The starting design is a 70-residue minibinder that lays its first helix across a sheet of the target, acetyl-CoA carboxylase from Pediococcus argentinicus, and pairs its first strand with that sheet's edge. All structures and outcomes described here are computed, and none has been measured.

Target sequence: MNDDISIIWGRVEQLFKHKYQTMYWIEVYNDRFDDTYNFFFYAKEKFGRQRSIPLHTVKDYHLEHLEGIIDELKKRTQLTIKFGGFDKLYWPKSQKLIQRKASEVE

Starting design: MTFSEVHNLLYKESLAEFEANGFRDGVLIMEYDAEDENGEVELVAIEVRYDAKEKIMIMYFTFASDLAQQ

Backbone model:
Amino acid sequence: MNDDISIIWGRVEQLFKHKYQTMYWIEVYNDRFDDTYNFFFYAKEKFGRQRSIPLHTVKDYHLEHLEGIIDELKKRTQLTIKFGGFDKLYWPKSQKLIQRKASEVE
Amino acid sequence: MTFSEVHNLLYKESLAEFEANGFRDGVLIMEYDAEDENGEVELVAIEVRYDAKEKIMIMYFTFASDLAQQ
């Protein structure tokens, strides 16, 4: 739904700052108990603490819907997107395996 | 449980407290002392801070093993 991506991107845009020596990424967690996709904005200073700021909970629990959100998000940001709780799942349109640790693919 | 699994459980608990405090238009922040962990982890909340002016609630977490060294 367009409301999901609007909320997620709107909050990412507000939270993202070009701070020196700070890493930012987005994580999507597949909550199989609540049937939701939970989005988090992570920030980590090189020698500091790690923060997680909840972005949005997607209650439309269909992987095709999520794939659409991810595709739109990738058009708007270059932040790494990590996936948790998607073991052995494939994106329904692209038919690609959902990789848990995208940064390990280097 | 992995870090992501533990974090999600703590998120849902923290969100319930955040909403109970009436911070609907505020910001919830979850903050950790340590870097990403490999393998199994257990995190516990050790502190809650409120900034009423900015409507920010910060939940601080640390590893349960660190608390066992009282």
């Amino acid at each position: 739904m367009n409301d999901d991506i609007s909320i997620i991107w709107g909050r990412v845009e507000q939270l993202f700052k070009h701070k020196y020596q700070t890493m930012y990424w987005i994580e999507v967690y597949n909550d199989r108990f609540d049937d939701t996709y939970n989005f988090f904005f992570y920030a980590k200073e090189k020698f500091g603490r790690q923060r997680s700021i909840p972005l949005h909970t997607v209650k439309d629990y269909h992987l095709e819907h999520l794939e659409g959100i991810i595709d739109e998000l990738k058009k708007r940001t270059q932040l790494t997107i990590k996936f948790g709780g998607f073991d052995k799942l494939y994106w329904p349109k692209s038919q690609k395996l959902i990789q848990r640790k995208a940064s390990e693919v280097e | 449980m992995t870090f992501s699994e533990v974090h999600n459980l703590l998120y849902k608990e923290s969100l319930a407290e955040f909403e109970a405090n009436g911070f609907r238009d505020g910001v919830l922040i979850m903050e950790y002392d340590a870097e990403d962990e490999n393998g199994e982890v257990e995190l516990v909340a050790i502190e809650v801070r409120y900034d009423a002016k900015e409507k920010i609630m910060i939940m601080y977490f640390t590893f349960a093993s660190d608390l066992a060294q009282q």

On the binder's helix, Ser4, His7, Asn8 and Tyr11 cover a surface that includes target Tyr29, Phe40 and Tyr42, while Lys12 forms salt bridges with target Asp31 and Asp34. Binder Met30 and Tyr32 make backbone hydrogen bonds to target Ser52 and Gln50. Each candidate carries one replacement in the binder and is compared with the current lead, initially the starting design.

The first candidate has glutamate in place of Asp66, a second-helix residue with no steady target contact. The calculation is indifferent to it. Glutamate keeps the charge and also makes no lasting contact.

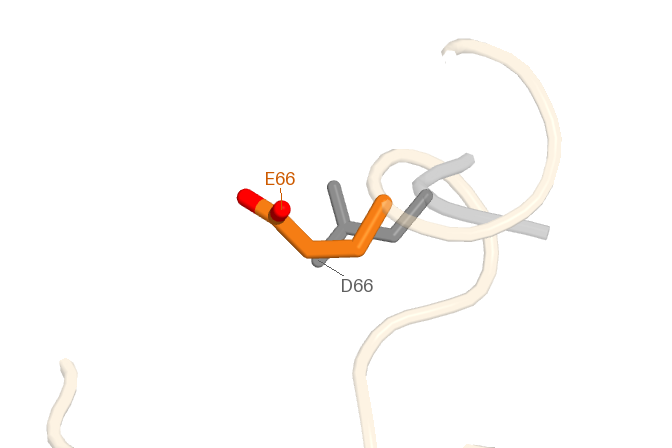
Glutamate (orange) in place of Asp66 (gray), with no target residue, otherwise shown in blue, near enough to draw. Dashes in these pictures mark polar contacts in a single prediction; a bond that most other predictions lack is treated as absent in the text.

Next comes valine in place of Ala34, which grazes target Gln50 from the first strand. Neither version is preferred. Valine has no steady partner, and the pose shifts, with gains and losses along the helix that appear to cancel.

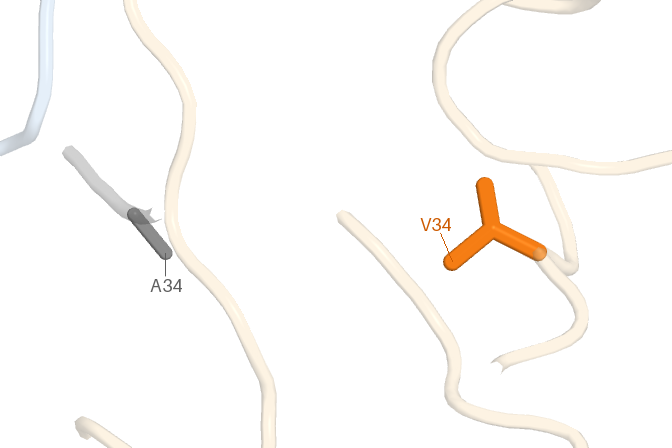
Valine in place of Ala34, with the old binder laid onto the new pose and no target residue in range.

Phenylalanine in place of His7 alters a helix residue that packs against target Phe40, Tyr42 and Ser52 and hydrogen bonds to the latter two. The calculation strongly disfavors it, and no reliable pose emerges. Phenylalanine keeps a ring but lacks histidine's nitrogens, suggesting that this site needs hydrogen bonding as well as packing.

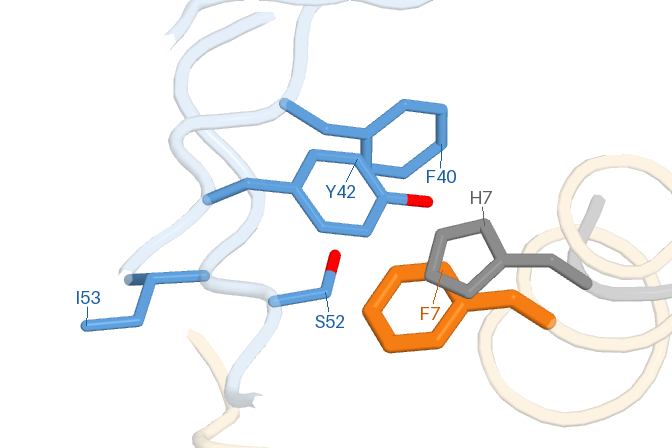
Phenylalanine in place of His7, laid onto the earlier pose beside target Phe40, Tyr42 and Ser52.

Another candidate puts glutamate in place of Tyr32, which rests on target Gln50 and bonds to its backbone. This is heavily disfavored, and the binder cannot be placed with confidence. Glutamate could make the same backbone bond, so the likelier cause is the loss of a ring that packs well and suits a strand.

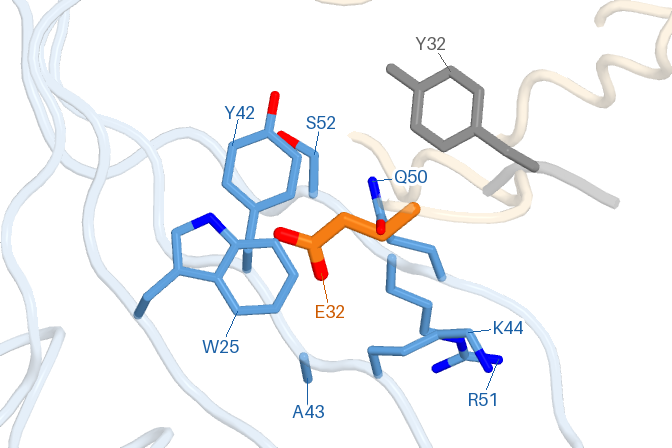
Glutamate in place of Tyr32, laid onto the earlier pose near target Tyr42, Lys44 and Gln50.

Asparagine in place of Glu35 neutralizes a first-strand residue that packs against target Lys44 and forms a salt bridge with it. The calculation registers no real difference. Asparagine holds no steady contact, so the bridge seems to contribute little.

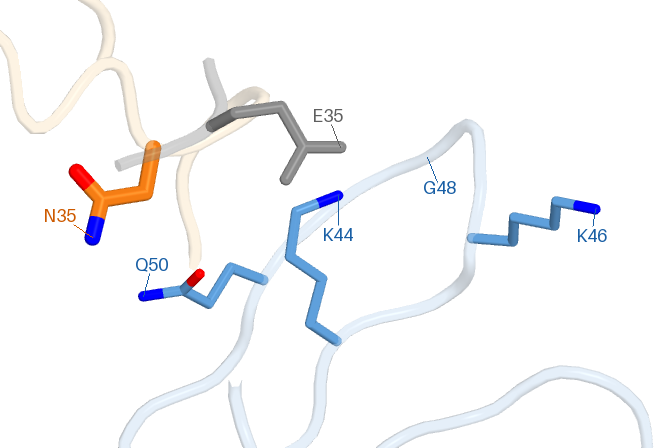
Asparagine in place of Glu35, near target Lys44, Lys46 and Gln50.

Alanine in place of Glu35 cuts the same partner of Lys44 back to a methyl group. The outcome is again level. Contact with the target lapses, consistent with a dispensable charge pair, perhaps one weakened by surrounding water.

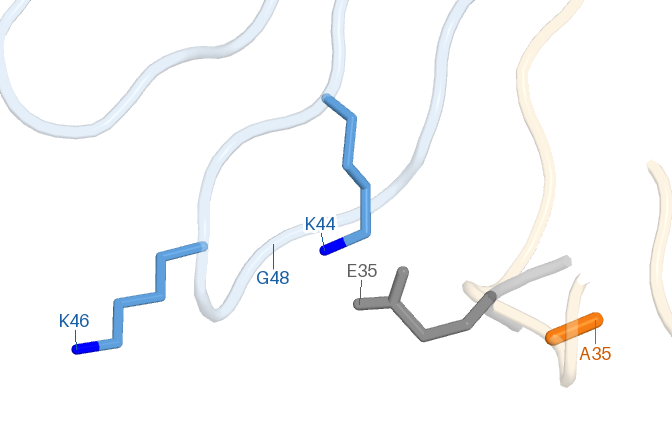
Alanine in place of Glu35, near target Lys44, Lys46 and Gly48.

Phenylalanine in place of Glu35 offers Lys44 a bulky ring instead of an acid. It is neither favored nor disfavored. The ring finds no stable partner, although binder Met30 gains packing on target Ser52. Position 35 appears tolerant, and the starting design remains the current lead.

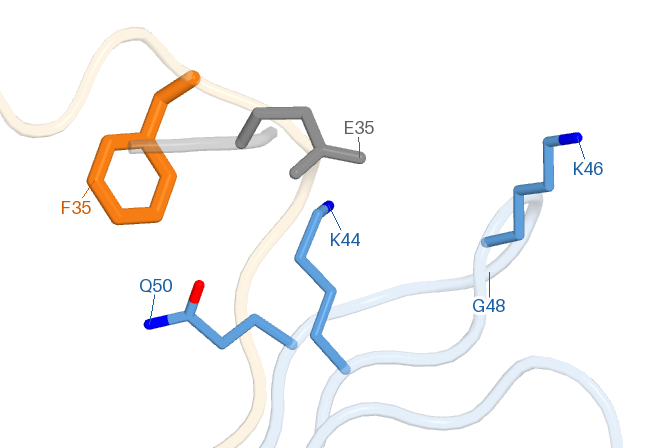
Phenylalanine in place of Glu35, near target Lys44, Lys46 and Gln50.

Glutamate in place of Lys55 reverses a charge on the third strand, at a residue without steady target contact. This candidate is favored by the calculation and becomes the current lead. Glu55 has no lasting partner either, but the pose shifts and brings the third strand to the target's edge. Binder Glu47 gains a salt bridge with target Arg49, Met57 packs on target Pro54, and Ile58 on target Arg51. Binder Leu28 and Ile29 give up those last two partners, and His7 stops packing on Ser52. The effect is apparently indirect, and added negative charge may suit this arginine-bearing edge.

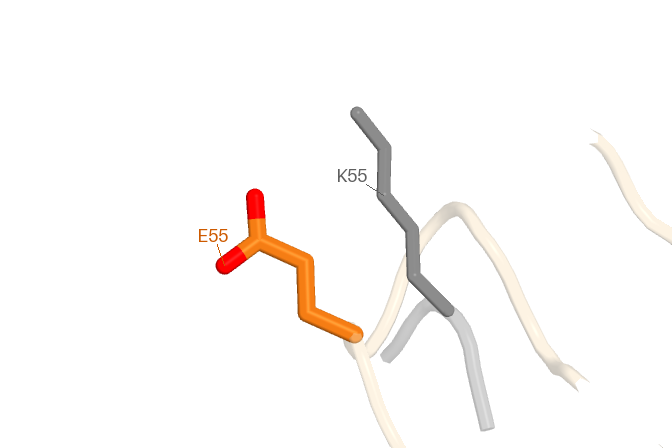
Glutamate in place of Lys55, with the old binder laid onto the new pose and no target residue in range.

With Glu55 carried forward, aspartate in place of Glu47 shortens the second-strand residue that pairs with target Arg49. The calculation disfavors it. The bridge is gone and the pose moves, with binder Met57 and Ile58 losing their packing as Leu28 returns to target Pro54. Aspartate is probably too short to hold the arginine in the current lead's arrangement.

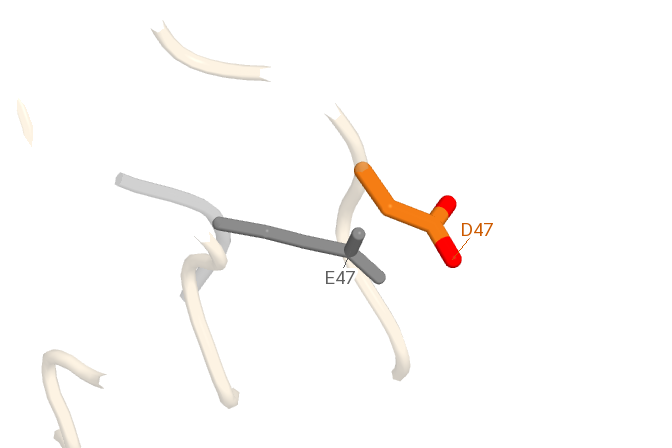
Aspartate in place of Glu47, with the old binder laid onto the new pose and no target residue in range.

Arginine in place of Ser4 enlarges a helix residue that hydrogen bonds to target Glu27 and packs on target Tyr29. It too is disfavored. Arginine packs on both and forms a salt bridge with Glu27, but the pose shifts. Binder Phe3 and His7 lose their packing on target Tyr42, and the Glu47 bridge breaks. Accommodating the long side chain seems to cost more than the new charge pair returns.

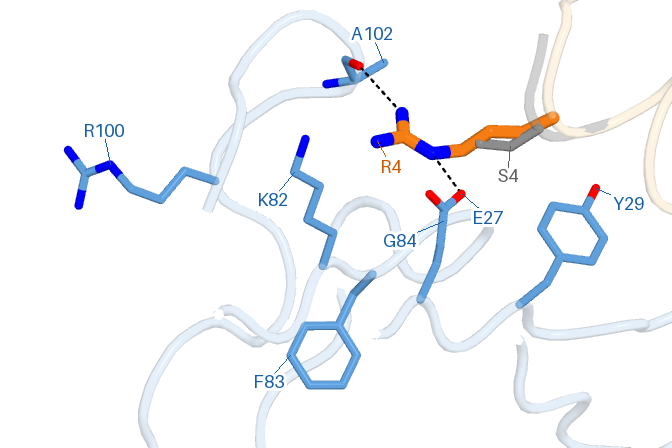
Arginine in place of Ser4, with target Glu27 and Tyr29 among its neighbors.

Methionine in place of Phe3 changes a helix residue that, in the current lead, packs against target Tyr42. The calculation comes out strongly against it. Methionine makes no steady contact, and the binder moves, losing the Glu47 bridge and packing by Met57 and Ile58. A flexible chain may be unable to reproduce phenylalanine's particular fit.

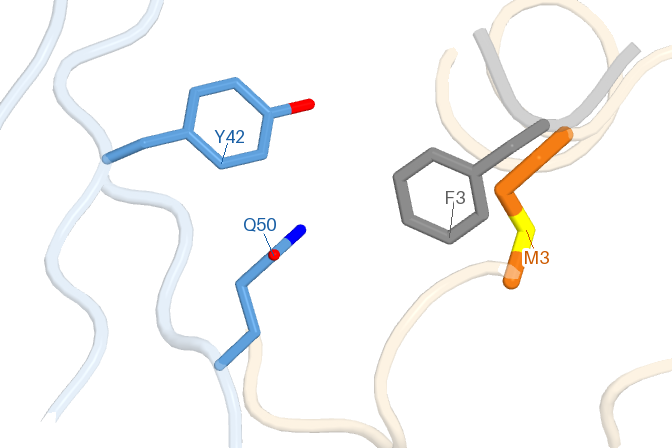
Methionine in place of Phe3, beside target Tyr42 and Gln50.

Phenylalanine in place of Ile56 adds bulk to a third-strand residue that only brushes target Ile53. The result is essentially a tie. The ring just reaches target Arg11, while packing on target Ser52 passes from binder Phe61 to His7. This position probably lies at the margin of the interface.

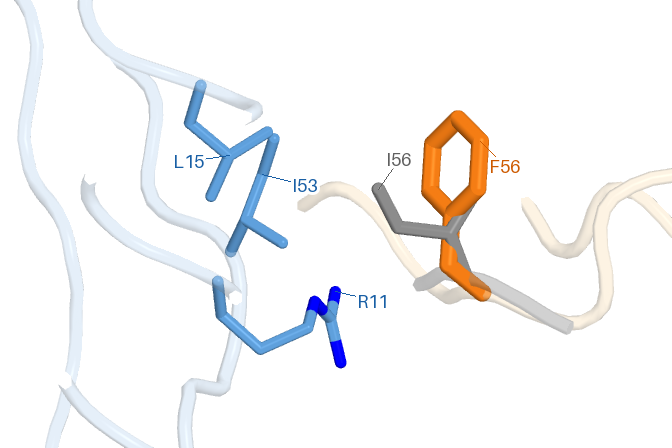
Phenylalanine in place of Ile56, near target Arg11, Leu15 and Ile53.

Histidine in place of Asn8 changes a helix residue that packs on target Tyr29 and hydrogen bonds to target Asp31 and Asn38. The calculation favors this candidate, making it the current lead. Histidine keeps the Tyr29 contact and the Asn38 bond, trades the Asp31 bond for packing, and also reaches target Phe40. A polar ring plausibly suits this mixed aromatic and polar patch, enough to outweigh binder Phe61's lost packing on target Arg51 and Ser52.

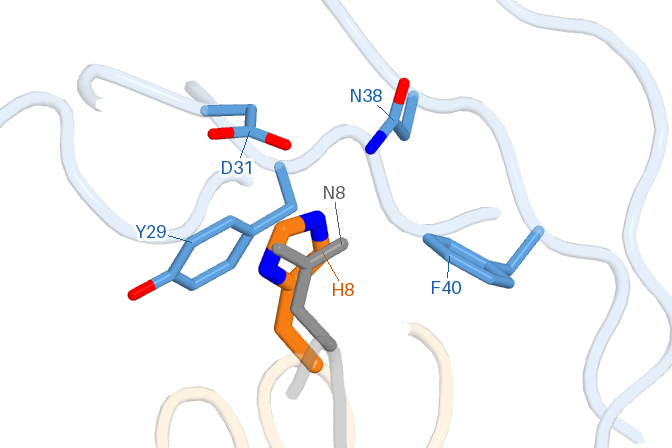
Histidine in place of Asn8, among target Tyr29, Asp31, Asn38 and Phe40.

With Glu55 and His8 retained, tryptophan in place of Phe61 enlarges a third-strand residue that packs on target Gln50 and bonds to its backbone. It is sharply disfavored. Both interactions persist, so the contacts do not explain the result.

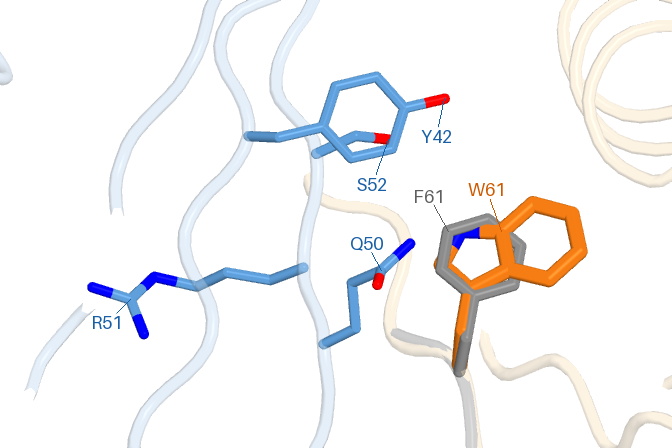
Tryptophan in place of Phe61, near target Tyr42, Gln50, Arg51 and Ser52.

Lysine in place of Ile56 puts a charge on a residue that now packs against target Ile53. The calculation shows no clear preference. The contact disappears, which, together with the phenylalanine result, suggests that little depends on this side chain.

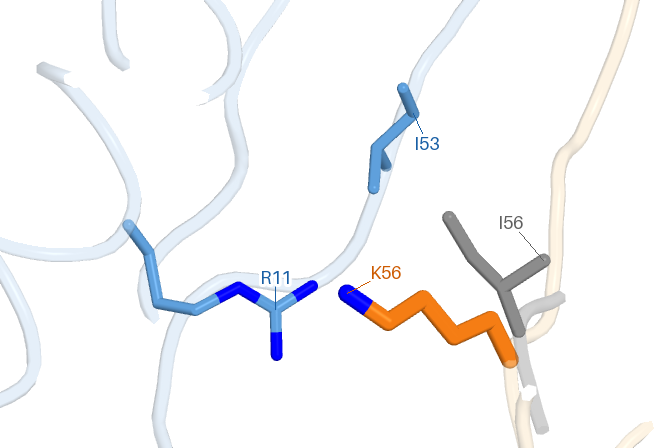
Lysine in place of Ile56, near target Arg11 and Ile53.

Tyrosine in place of Phe3 adds a hydroxyl to the ring that rests on target Tyr42. This replacement is disfavored by a wide margin. The packing remains and a hydrogen bond to target Gln50 appears, so the contacts alone give no reason. Taken with methionine, it suggests a site selective for an unmodified, nonpolar ring.

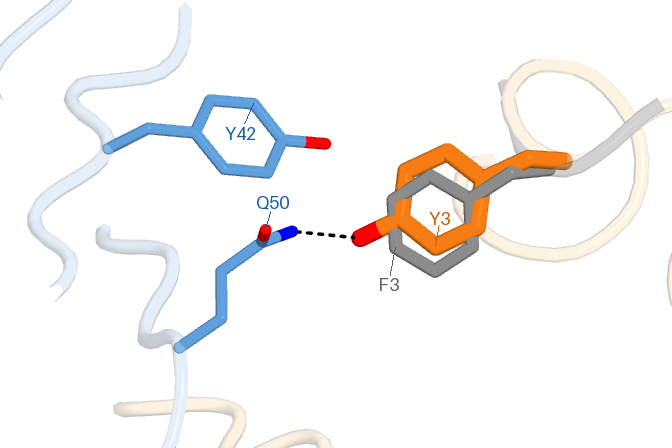
Tyrosine in place of Phe3, beside target Tyr42 and Gln50.

Serine in place of Tyr11 shrinks a helix residue that packs against target Phe40 and Pro54. The calculation strongly disfavors it and settles on no dependable pose. Serine is likely too small to cover this hydrophobic patch.

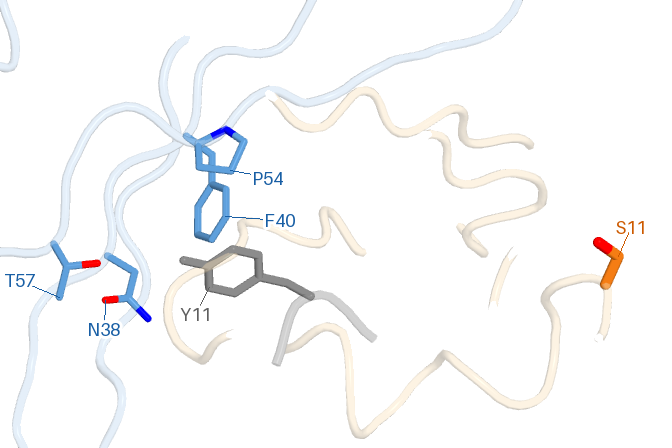
Serine in place of Tyr11, laid onto the earlier pose near target Asn38, Phe40, Pro54 and Thr57.

The best design overall carries glutamate in place of Lys55 and histidine in place of Asn8. The calculation favors it greatly over the starting design and predicts its interface with confidence.

Final design: MTFSEVHHLLYKESLAEFEANGFRDGVLIMEYDAEDENGEVELVAIEVRYDAKEEIMIMYFTFASDLAQQ

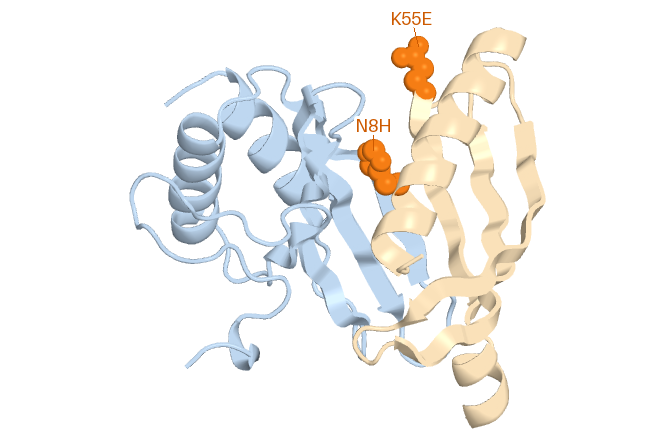
The final complex, with the target in pale blue, the binder in pale orange and the replaced side chains as orange spheres.

Against this target, the predictions favor a helix that combines rings with hydrogen bonding. Its key positions are phenylalanine at 3 against target Tyr42, a small polar residue at 4 beside Glu27, histidines at 7 and 8 across Tyr29, Phe40 and Tyr42, and a large ring at 11 over Phe40 and Pro54. Binder Lys12 keeps its salt bridges to target Asp31 and Asp34, though it is never varied.

At the sheet's edge, the favored pose pairs the backbones of binder Met59 and Phe61 with target Ser52 and Gln50, while binder Ile58, Tyr60 and Phe63 pack along target residues 49 to 53. The predictions prefer an acid long enough to reach Arg49 from position 47, and glutamate over lysine at 55. Positions 34, 35, 56 and 66 tolerate the replacements tried. The calculation argues against methionine or tyrosine at 3, arginine at 4, phenylalanine at 7, serine at 11, aspartate at 47, tryptophan at 61 and, in the starting design, glutamate at 32.